# Fitting a nanobody to a Rosaceae receptor domain

A histidine sits on a strand of the target, beside a valine and a proline, and the starting nanobody lays a tyrosine across this patch. The target is a receptor ligand binding region domain-containing protein from Rosaceae, possibly just one domain of it. All structures and binding effects here are inferred by computation, not observed in experiments.

Target sequence: MAAAAAAVENTKIPVNVGVVVDLDAPSGKTYLSCIKMALQDFYASHAHFNTRLVLHTRNSNQTVVGAAAAALDLIKNVEVQAILGPETSMQASFVVNLGDEAHVPIVSFSASVPL

Starting nanobody: QVQLVESGGGLVQAGGSLRLSCAASGRTFSKYNMGWFRQAQGKEREFVATISSRGGNTYYTNSVKGRFTISRDDATNTVYLQMNSLKPEDTAIYYCAAAKTKLLDWTTDDDDYKYWGQGTQVTVSS

The predicted pose of the binder on its target:
């Protein structure tokens, strides 16, 4: 039982992370599911961490304006520490500019995969 | 299988308080993360608050933080939402929801909540 005291479930520190995807498309649904699964797998082996990522998902609606509006809402109203997405290079170029101005790192899904 | 029934809604003046209750029936209540969502007329349903399966962790949307308190009583299979300093903007149908325990202590995504109550109306008059 002594080890249980070190693993006692206590107040965790939420870290807000935005996710910008097209929620109406299979690709966006797949990205979101993969992110959730990765977090579940990570914390399954790191339950002792006192921080937890809290995902805040927004729909890009397959448009640059939609992705930019989503990013702005996440930055201003939710106050996320980072944004995952958006899916396309055109969307990413606008969202990265907002992130740079707000000092919020952007991890776009449109980044090139190494060959 | 879990069935959820909300109660405690009603009409209250701005600055007032209400306490919502959500009675759960069915399987082991203590295994579920519980949440409150709300939907104002003409708007999408939005996350309000969540409490972990063991009650150790709570998380609130920014607009209610400091005014609302989520709690749970596993002995009576009940989750509560204490709403203080109510504003007209809090007017909505409030839904109780349950998600099976995941290693993530919180989720704000309504798609992760499997069981839903029918809702209770809260109206805050100015």
């Amino acid at each position: 039982m002594a080890a249980a005291a070190a693993a006692v479930e206590n107040t965790k520190i939420p870290v807000n992370v935005g996710v910008v995807v097209d929620l109406d498309a299979p690709s966006g649904k797949t990205y979101l599911s993969c992110i959730k699964m990765a977090l579940q797998d990570f914390y399954a082996s790191h339950a002792h961490f006192n921080t937890r990522l809290v995902l805040h998902t927004r729909n890009s609606n397959q448009t640059v304006v939609g992705a930019a509006a989503a990013a702005l809402d996440l930055i201003k109203n939710v106050e996320v520490q980072a944004i995952l997405g958006p899916e396309t290079s055109m969307q990413a170029s606008f969202v990265v500019n907002l992130g740079d101005e707000a000092h919020v790192p952007i991890v776009s899904f449109s980044a090139s995969v190494p060959l | 299988q879990v069935q959820l029934v909300e109660s405690g809604g009603g009409l209250v003046q701005a600055g007032g308080s209400l306490r919502l209750s959500c009675a759960a029936s069915g399987r082991t209540f203590s295994k579920y993360n519980m949440g409150w969502f709300r939907q104002a007329q003409g708007k999408e349903r939005e996350f309000v608050a969540t409490i972990s399966s063991r009650g150790g962790n709570t998380y609130y949307t920014n607009s209610v933080k400091g005014r609302f308190t989520i709690s749970r009583d596993d002995a009576t299979n009940t989750v509560y939402l204490q709403m203080n300093s109510l504003k007209p903007e809090d007017t909505a149908i409030y839904y109780c929801a349950a998600a099976k325990t995941k290693l993530l202590d919180w989720t704000t995504d309504d798609d992760d909540y499997k069981y839903w109550g029918q809702g209770t109306q809260v109206t805050v008059s100015s």

Numbering is sequential along each chain, and residues belong to the nanobody unless marked as the target's. Each candidate is built on the current lead, initially the starting nanobody, and its substitutions carry forward only if it becomes the new lead.

## Candidate 1

Problem: What does L103F do in CDR3?

Solution: Predicted binding is unchanged, so leucine stays. L103 rests against target A44, whereas phenylalanine meets target K36. The larger hydrophobic side chain apparently trades one contact for another of similar worth.

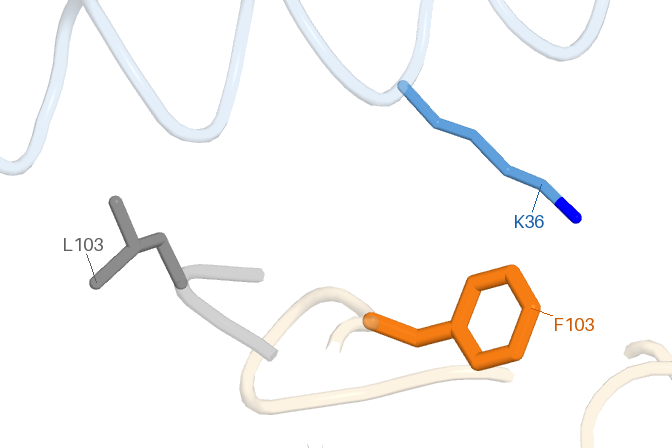
L103F beside target K36, with the old side chain gray, the new one orange and target residues blue. Only one of the repeated predictions is pictured each time, with dashes for its possible hydrogen bonds; the discussion ignores those that don't recur across predictions.

## Candidate 2

Problem: How does R54H in CDR2 fare with D109V in CDR3?

Solution: The pair comes out behind in the prediction, with no reliable placement on the target. R54 has no stable contact to lose, but D109 forms a salt bridge with target K36. Uncharged valine cannot replace it, a plausible though unisolated cause.

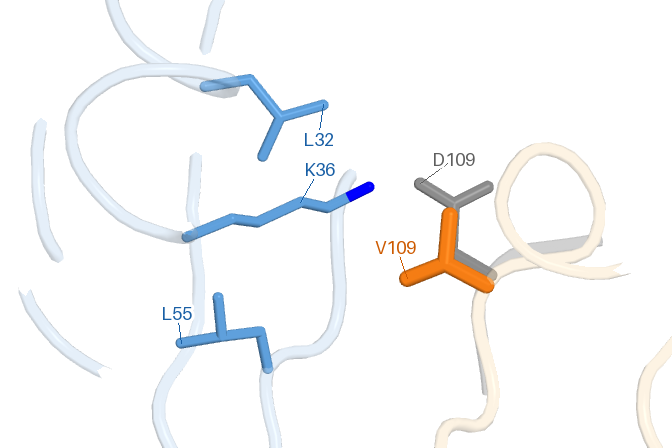
D109V near target L32, K36 and L55.

## Candidate 3

Problem: What follows from R54K in CDR2 and A99P in CDR3?

Solution: Predicted affinity increases, giving a new lead. Unlike arginine, K54 settles against the oppositely charged target E9, which also gains a hydrogen bond from the G56 backbone. Position 99 makes no lasting contact either way, though proline may stiffen the loop. Either substitution could contribute.

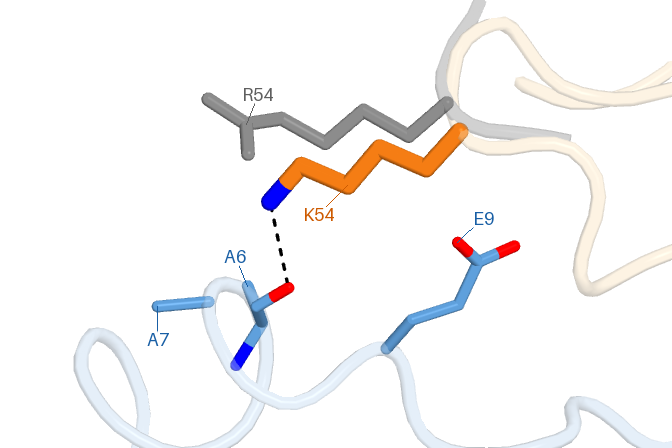
R54K near target A6, A7 and E9.

## Candidate 4

Problem: What happens with K54N, L103A, W106Y and T108S?

Solution: The candidate scores far below the current lead, and its position is uncertain. In the lead, K54 meets target E9, L103 grazes target Q40, and T108 hydrogen-bonds to the backbone of target L55. W106 spreads across target K12, I13, P14, R52 and V54. Tyrosine's smaller ring may cover this surface less well, but all four side chains shrink together.

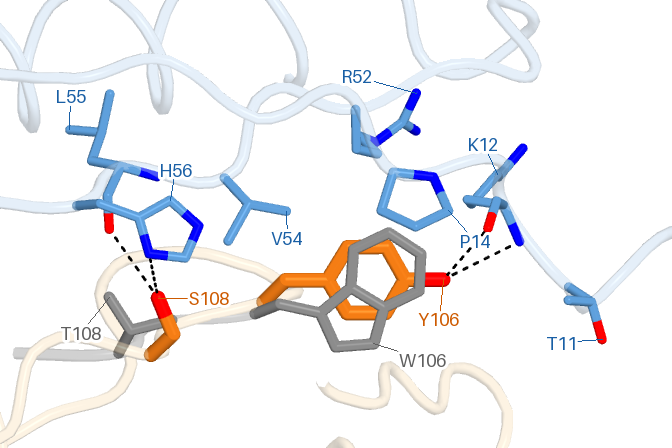
W106Y and T108S near target K12, P14, R52, V54 and L55.

## Candidate 5

Problem: How do the CDR3 neighbors L103T and L104G affect the complex?

Solution: Predicted binding is greatly reduced, and no dependable arrangement emerges. L103 only brushes target Q40, while L104 nestles against target L39, Q40 and L55. Glycine removes that hydrophobic side chain and loosens the backbone, making L104G the likelier cause.

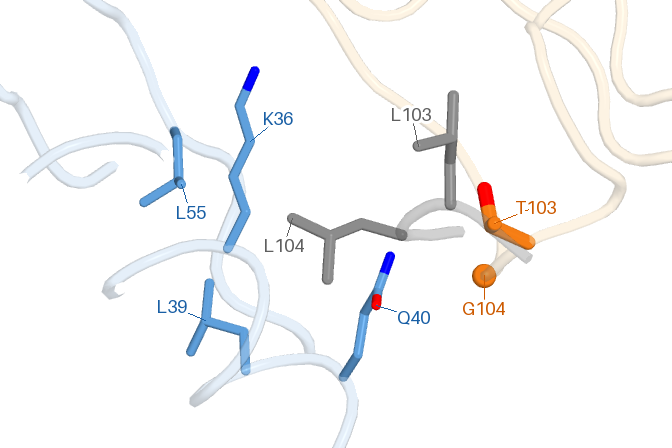
L104G and L103T near target K36, L39, Q40 and L55.

## Candidate 6

Problem: What comes of S52H in CDR2 with D112F in CDR3?

Solution: The pair falls far behind in the prediction, without a convincing binding mode. In the lead, S52 hydrogen-bonds to target E9 and D112 forms a salt bridge with target K36. Histidine may crowd the serine's space, and phenylalanine offers the lysine no negative charge.

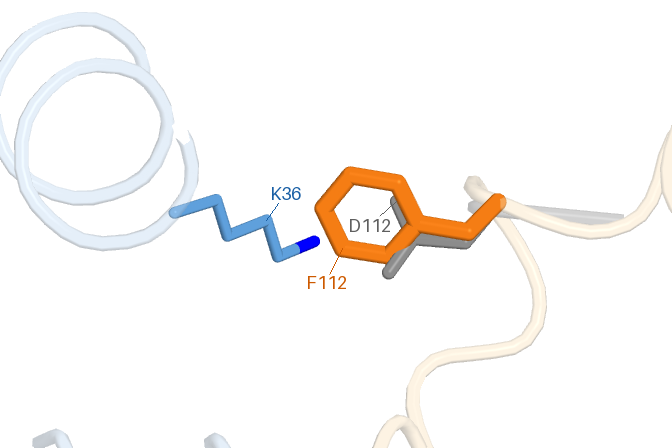
D112F beside target K36.

## Candidate 7

Problem: Where do G55V, G56I and Y59I in CDR2, plus K102M in CDR3, leave the design?

Solution: Predicted affinity decreases, and the placement is unresolved. In the lead, both glycine backbones hydrogen-bond to target E9, and the K102 backbone to target Q40. Y59 lies over target P14 and V54 and hydrogen-bonds to target N16 and H56. Isoleucine lacks its ring and hydroxyl, and branched residues may strain the glycine turn.

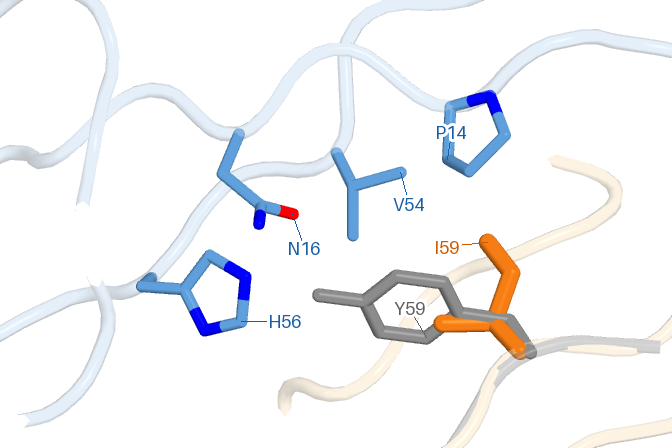
Y59I near target P14, N16, V54 and H56.

## Candidate 8

Problem: What is the effect of G55D, L103I, T108P and D110E?

Solution: The candidate scores above the current lead and replaces it. T108 hydrogen-bonds to the backbone of target L55, whereas P108 fits against target V54 and H56, plausibly a good match for its rigid, nonpolar ring. D55 lightly touches target N10 and K12, I103 skims target K36 and Q40, and position 110 still has no stable partner.

Hydrogen bonds from positions 52, 55 and 56 to target E9 disappear, so they seem dispensable. No single substitution can be credited.

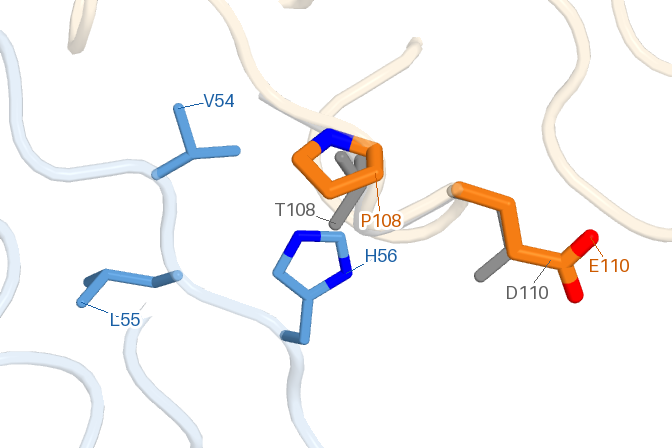
T108P and D110E with target V54, L55 and H56.

## Candidate 9

Problem: How does the design respond to D55N, Y59R, I103Y and L104Y?

Solution: Predicted binding is sharply reduced, with no trustworthy model of the complex. Positions 55 and 103 have only slight contacts to lose. Arginine replaces the flat Y59 ring over target P14, V54 and H56 with a flexible, charged chain. Tyrosine may also be too bulky where L104 meets target L39 and L55.

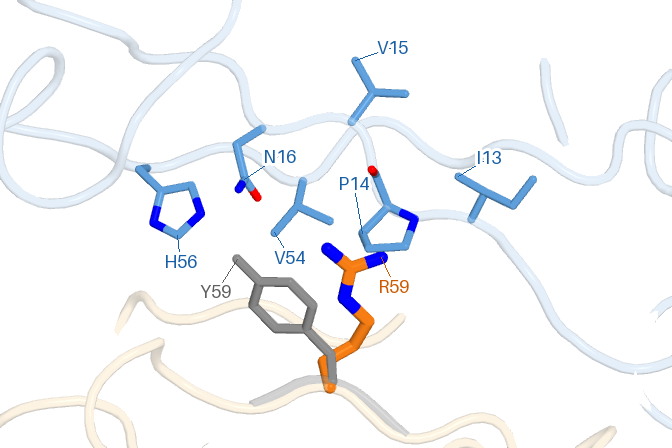
Y59R near target P14, N16, V54 and H56.

## Candidate 10

Problem: What do Y59L and I103T do together?

Solution: They come out far behind in the prediction. L59 touches target K12 and P14 but gives up tyrosine's contact with target V54 and its hydrogen bonds to target N16 and H56. The nanobody shifts, and T58 takes over from N57 along target N10 to K12. T103 grazes target Q40 much as isoleucine does, so losing tyrosine probably matters more.

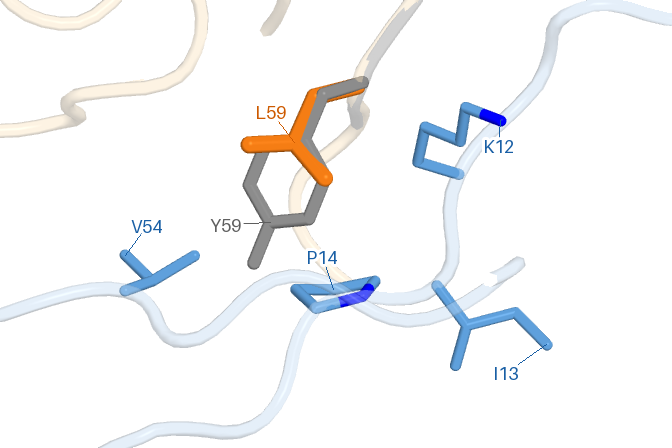
Y59L near target K12, I13, P14 and V54.

## Candidate 11

Problem: What does N57S change in CDR2?

Solution: Predicted binding is improved, and this becomes the current lead. N57 lies against target T11 and K12 and hydrogen-bonds to the backbone of target N10 and K12. Serine makes just a hydrogen bond to target K12, while D55 now forms a salt bridge with that lysine. The smaller side chain may let the loops meet more comfortably.

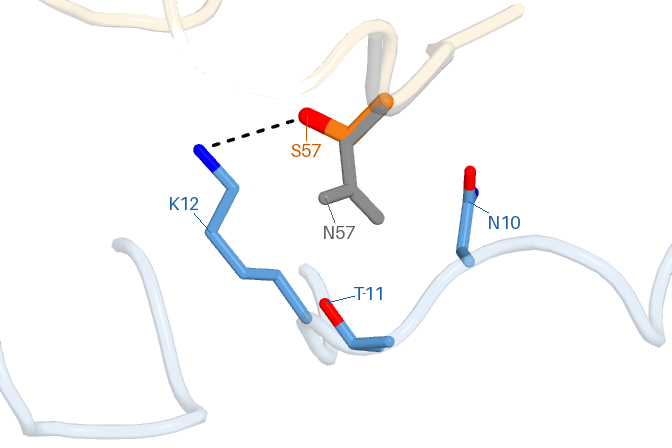
N57S beside target N10, T11 and K12.

## Candidate 12

Problem: What results from D55G, I103G, W106P and P108S?

Solution: Predicted affinity decreases steeply, and the nanobody finds no clear resting place. Glycines remove the D55 salt bridge to target K12 and the I103 contact with target Q40. Proline cannot span target K12, P14, R52 and V54 as W106 does, and serine lacks the ring P108 sets against target V54 and H56. These losses cannot be separated.

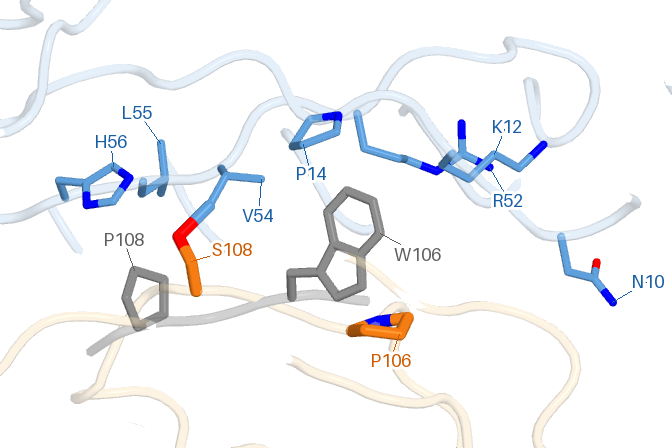
W106P and P108S near target K12, P14, R52, V54 and H56.

## Candidate 13

Problem: How do W106F and D112E fare in CDR3?

Solution: The candidate scores below the current lead. F106 touches the same target residues as tryptophan, and E112 keeps the salt bridge to target K36. Elsewhere, D109 loses its bridge to that lysine and framework N62 its hydrogen bond to the backbone of target V78, while S57, Y59 and D105 gain some packing. A smaller ring or a longer acid may subtly disturb the fit.

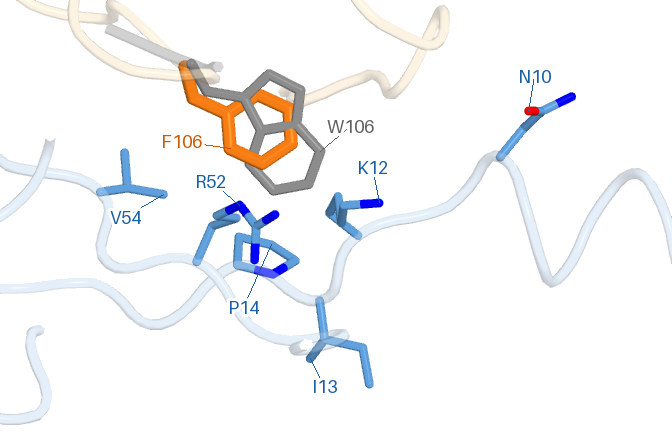
W106F near target K12, P14, R52 and V54.

## Candidate 14

Problem: What happens with D55G, S57N, K100D and P108T?

Solution: Predicted binding is greatly reduced. N57 and T108 recover their earlier hydrogen bonds to the target backbone, but the position 55 salt bridge to target K12 and the proline contact with target V54 and H56 vanish. Position 100 has no lasting contact either way, though its charge reversal may matter. The restored bonds apparently cannot compensate.

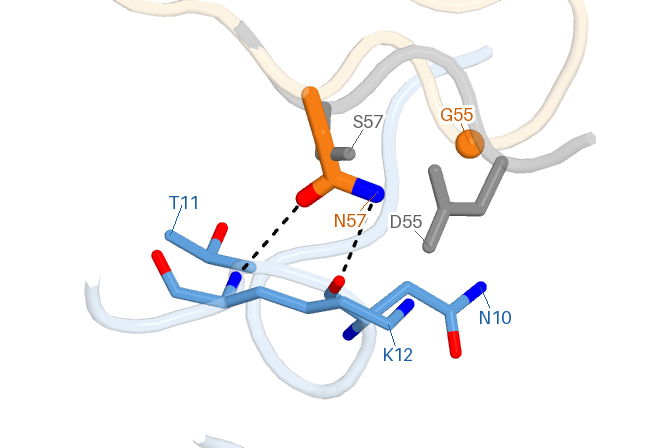
S57N and D55G beside target N10, T11 and K12.

## Candidate 15

Problem: What is the effect of I103P with P108G in CDR3?

Solution: The pair lands far behind in the prediction, with its docking uncertain. In the lead, I103 leans on target Q40 and P108 on target V54 and H56. Adding rigidity at one position while removing it, along with a side chain, at another may reshape the loop carrying L104 and W106.

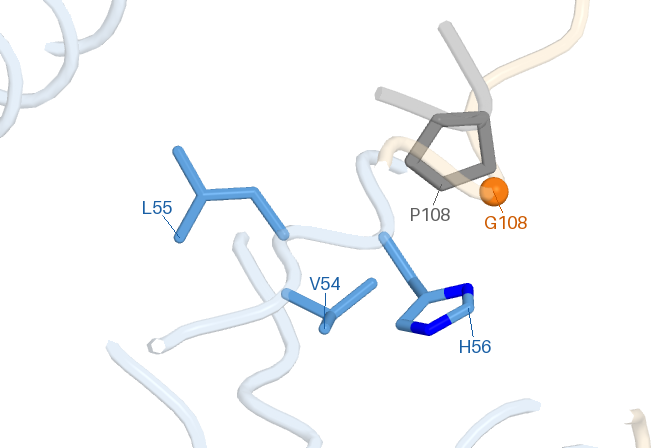
P108G near target V54, L55 and H56.

## Candidate 16

Problem: What follows from Y59M and L104E?

Solution: Predicted affinity decreases markedly. M59 reaches target K12, P14 and V54 but loses tyrosine's hydrogen bonds to target N16 and H56. E104 abandons leucine's contacts with target L39, Q40 and L55, plausibly because charge suits that largely nonpolar patch poorly. The nanobody shifts, gaining contacts with target N10 and T11 but losing the D55 salt bridge and the N62 hydrogen bonds.

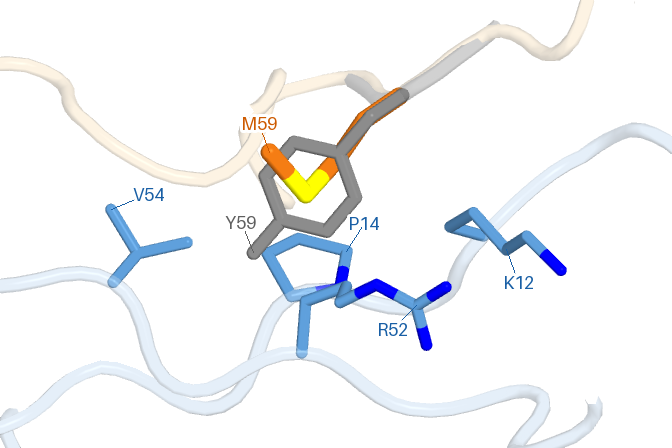
Y59M near target K12, P14, R52 and V54.

## The final design

Candidate 11 is the best overall, carrying R54K, G55D, N57S, A99P, L103I, T108P and D110E. It comes out far ahead of the start in the prediction, with a confidently modelled interface.

Final sequence: QVQLVESGGGLVQAGGSLRLSCAASGRTFSKYNMGWFRQAQGKEREFVATISSKDGSTYYTNSVKGRFTISRDDATNTVYLQMNSLKPEDTAIYYCAAPKTKILDWTPDEDDYKYWGQGTQVTVSS

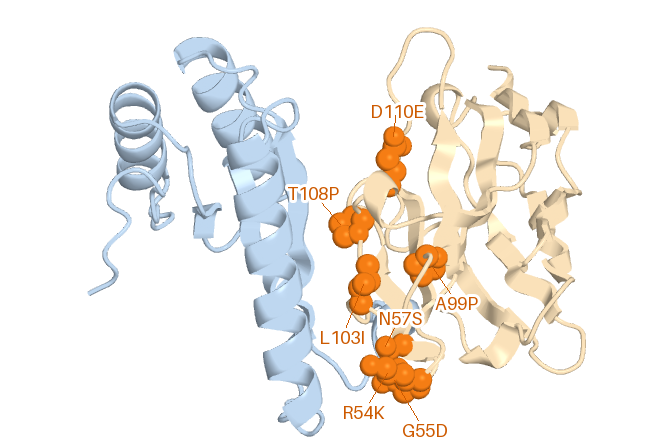
The whole final complex, with the target pale blue, the nanobody pale orange and side chains that differ from the start as orange spheres.

## What the target wants

The predictions favor aromatic and nonpolar cover for the target's strands: Y59 over target P14, V54 and H56, with hydrogen bonds to target N16 and H56; W106 across target K12, P14, R52 and V54; and P108 against target V54 and H56. L104 supplies a medium-sized hydrophobic side chain for target L39 and L55, while position 103 tolerates leucine, isoleucine or phenylalanine.

Around this core, they favor acids facing the target's positive charges: D55 at target K12, D105 at target K12 and R52, and D109 and D112 at target K36. Small, polar serine is preferred over asparagine at 57, the only gain traced to a single substitution. T58 adds hydrogen bonds to target N10, and N62 to the backbone of target N77 and V78.

The predictions argue against replacing Y59, L104 or W106, removing the acids facing target K36, or swapping P108 for a small or polar residue. Those changes always come with others, so each warning is an inference from grouped substitutions.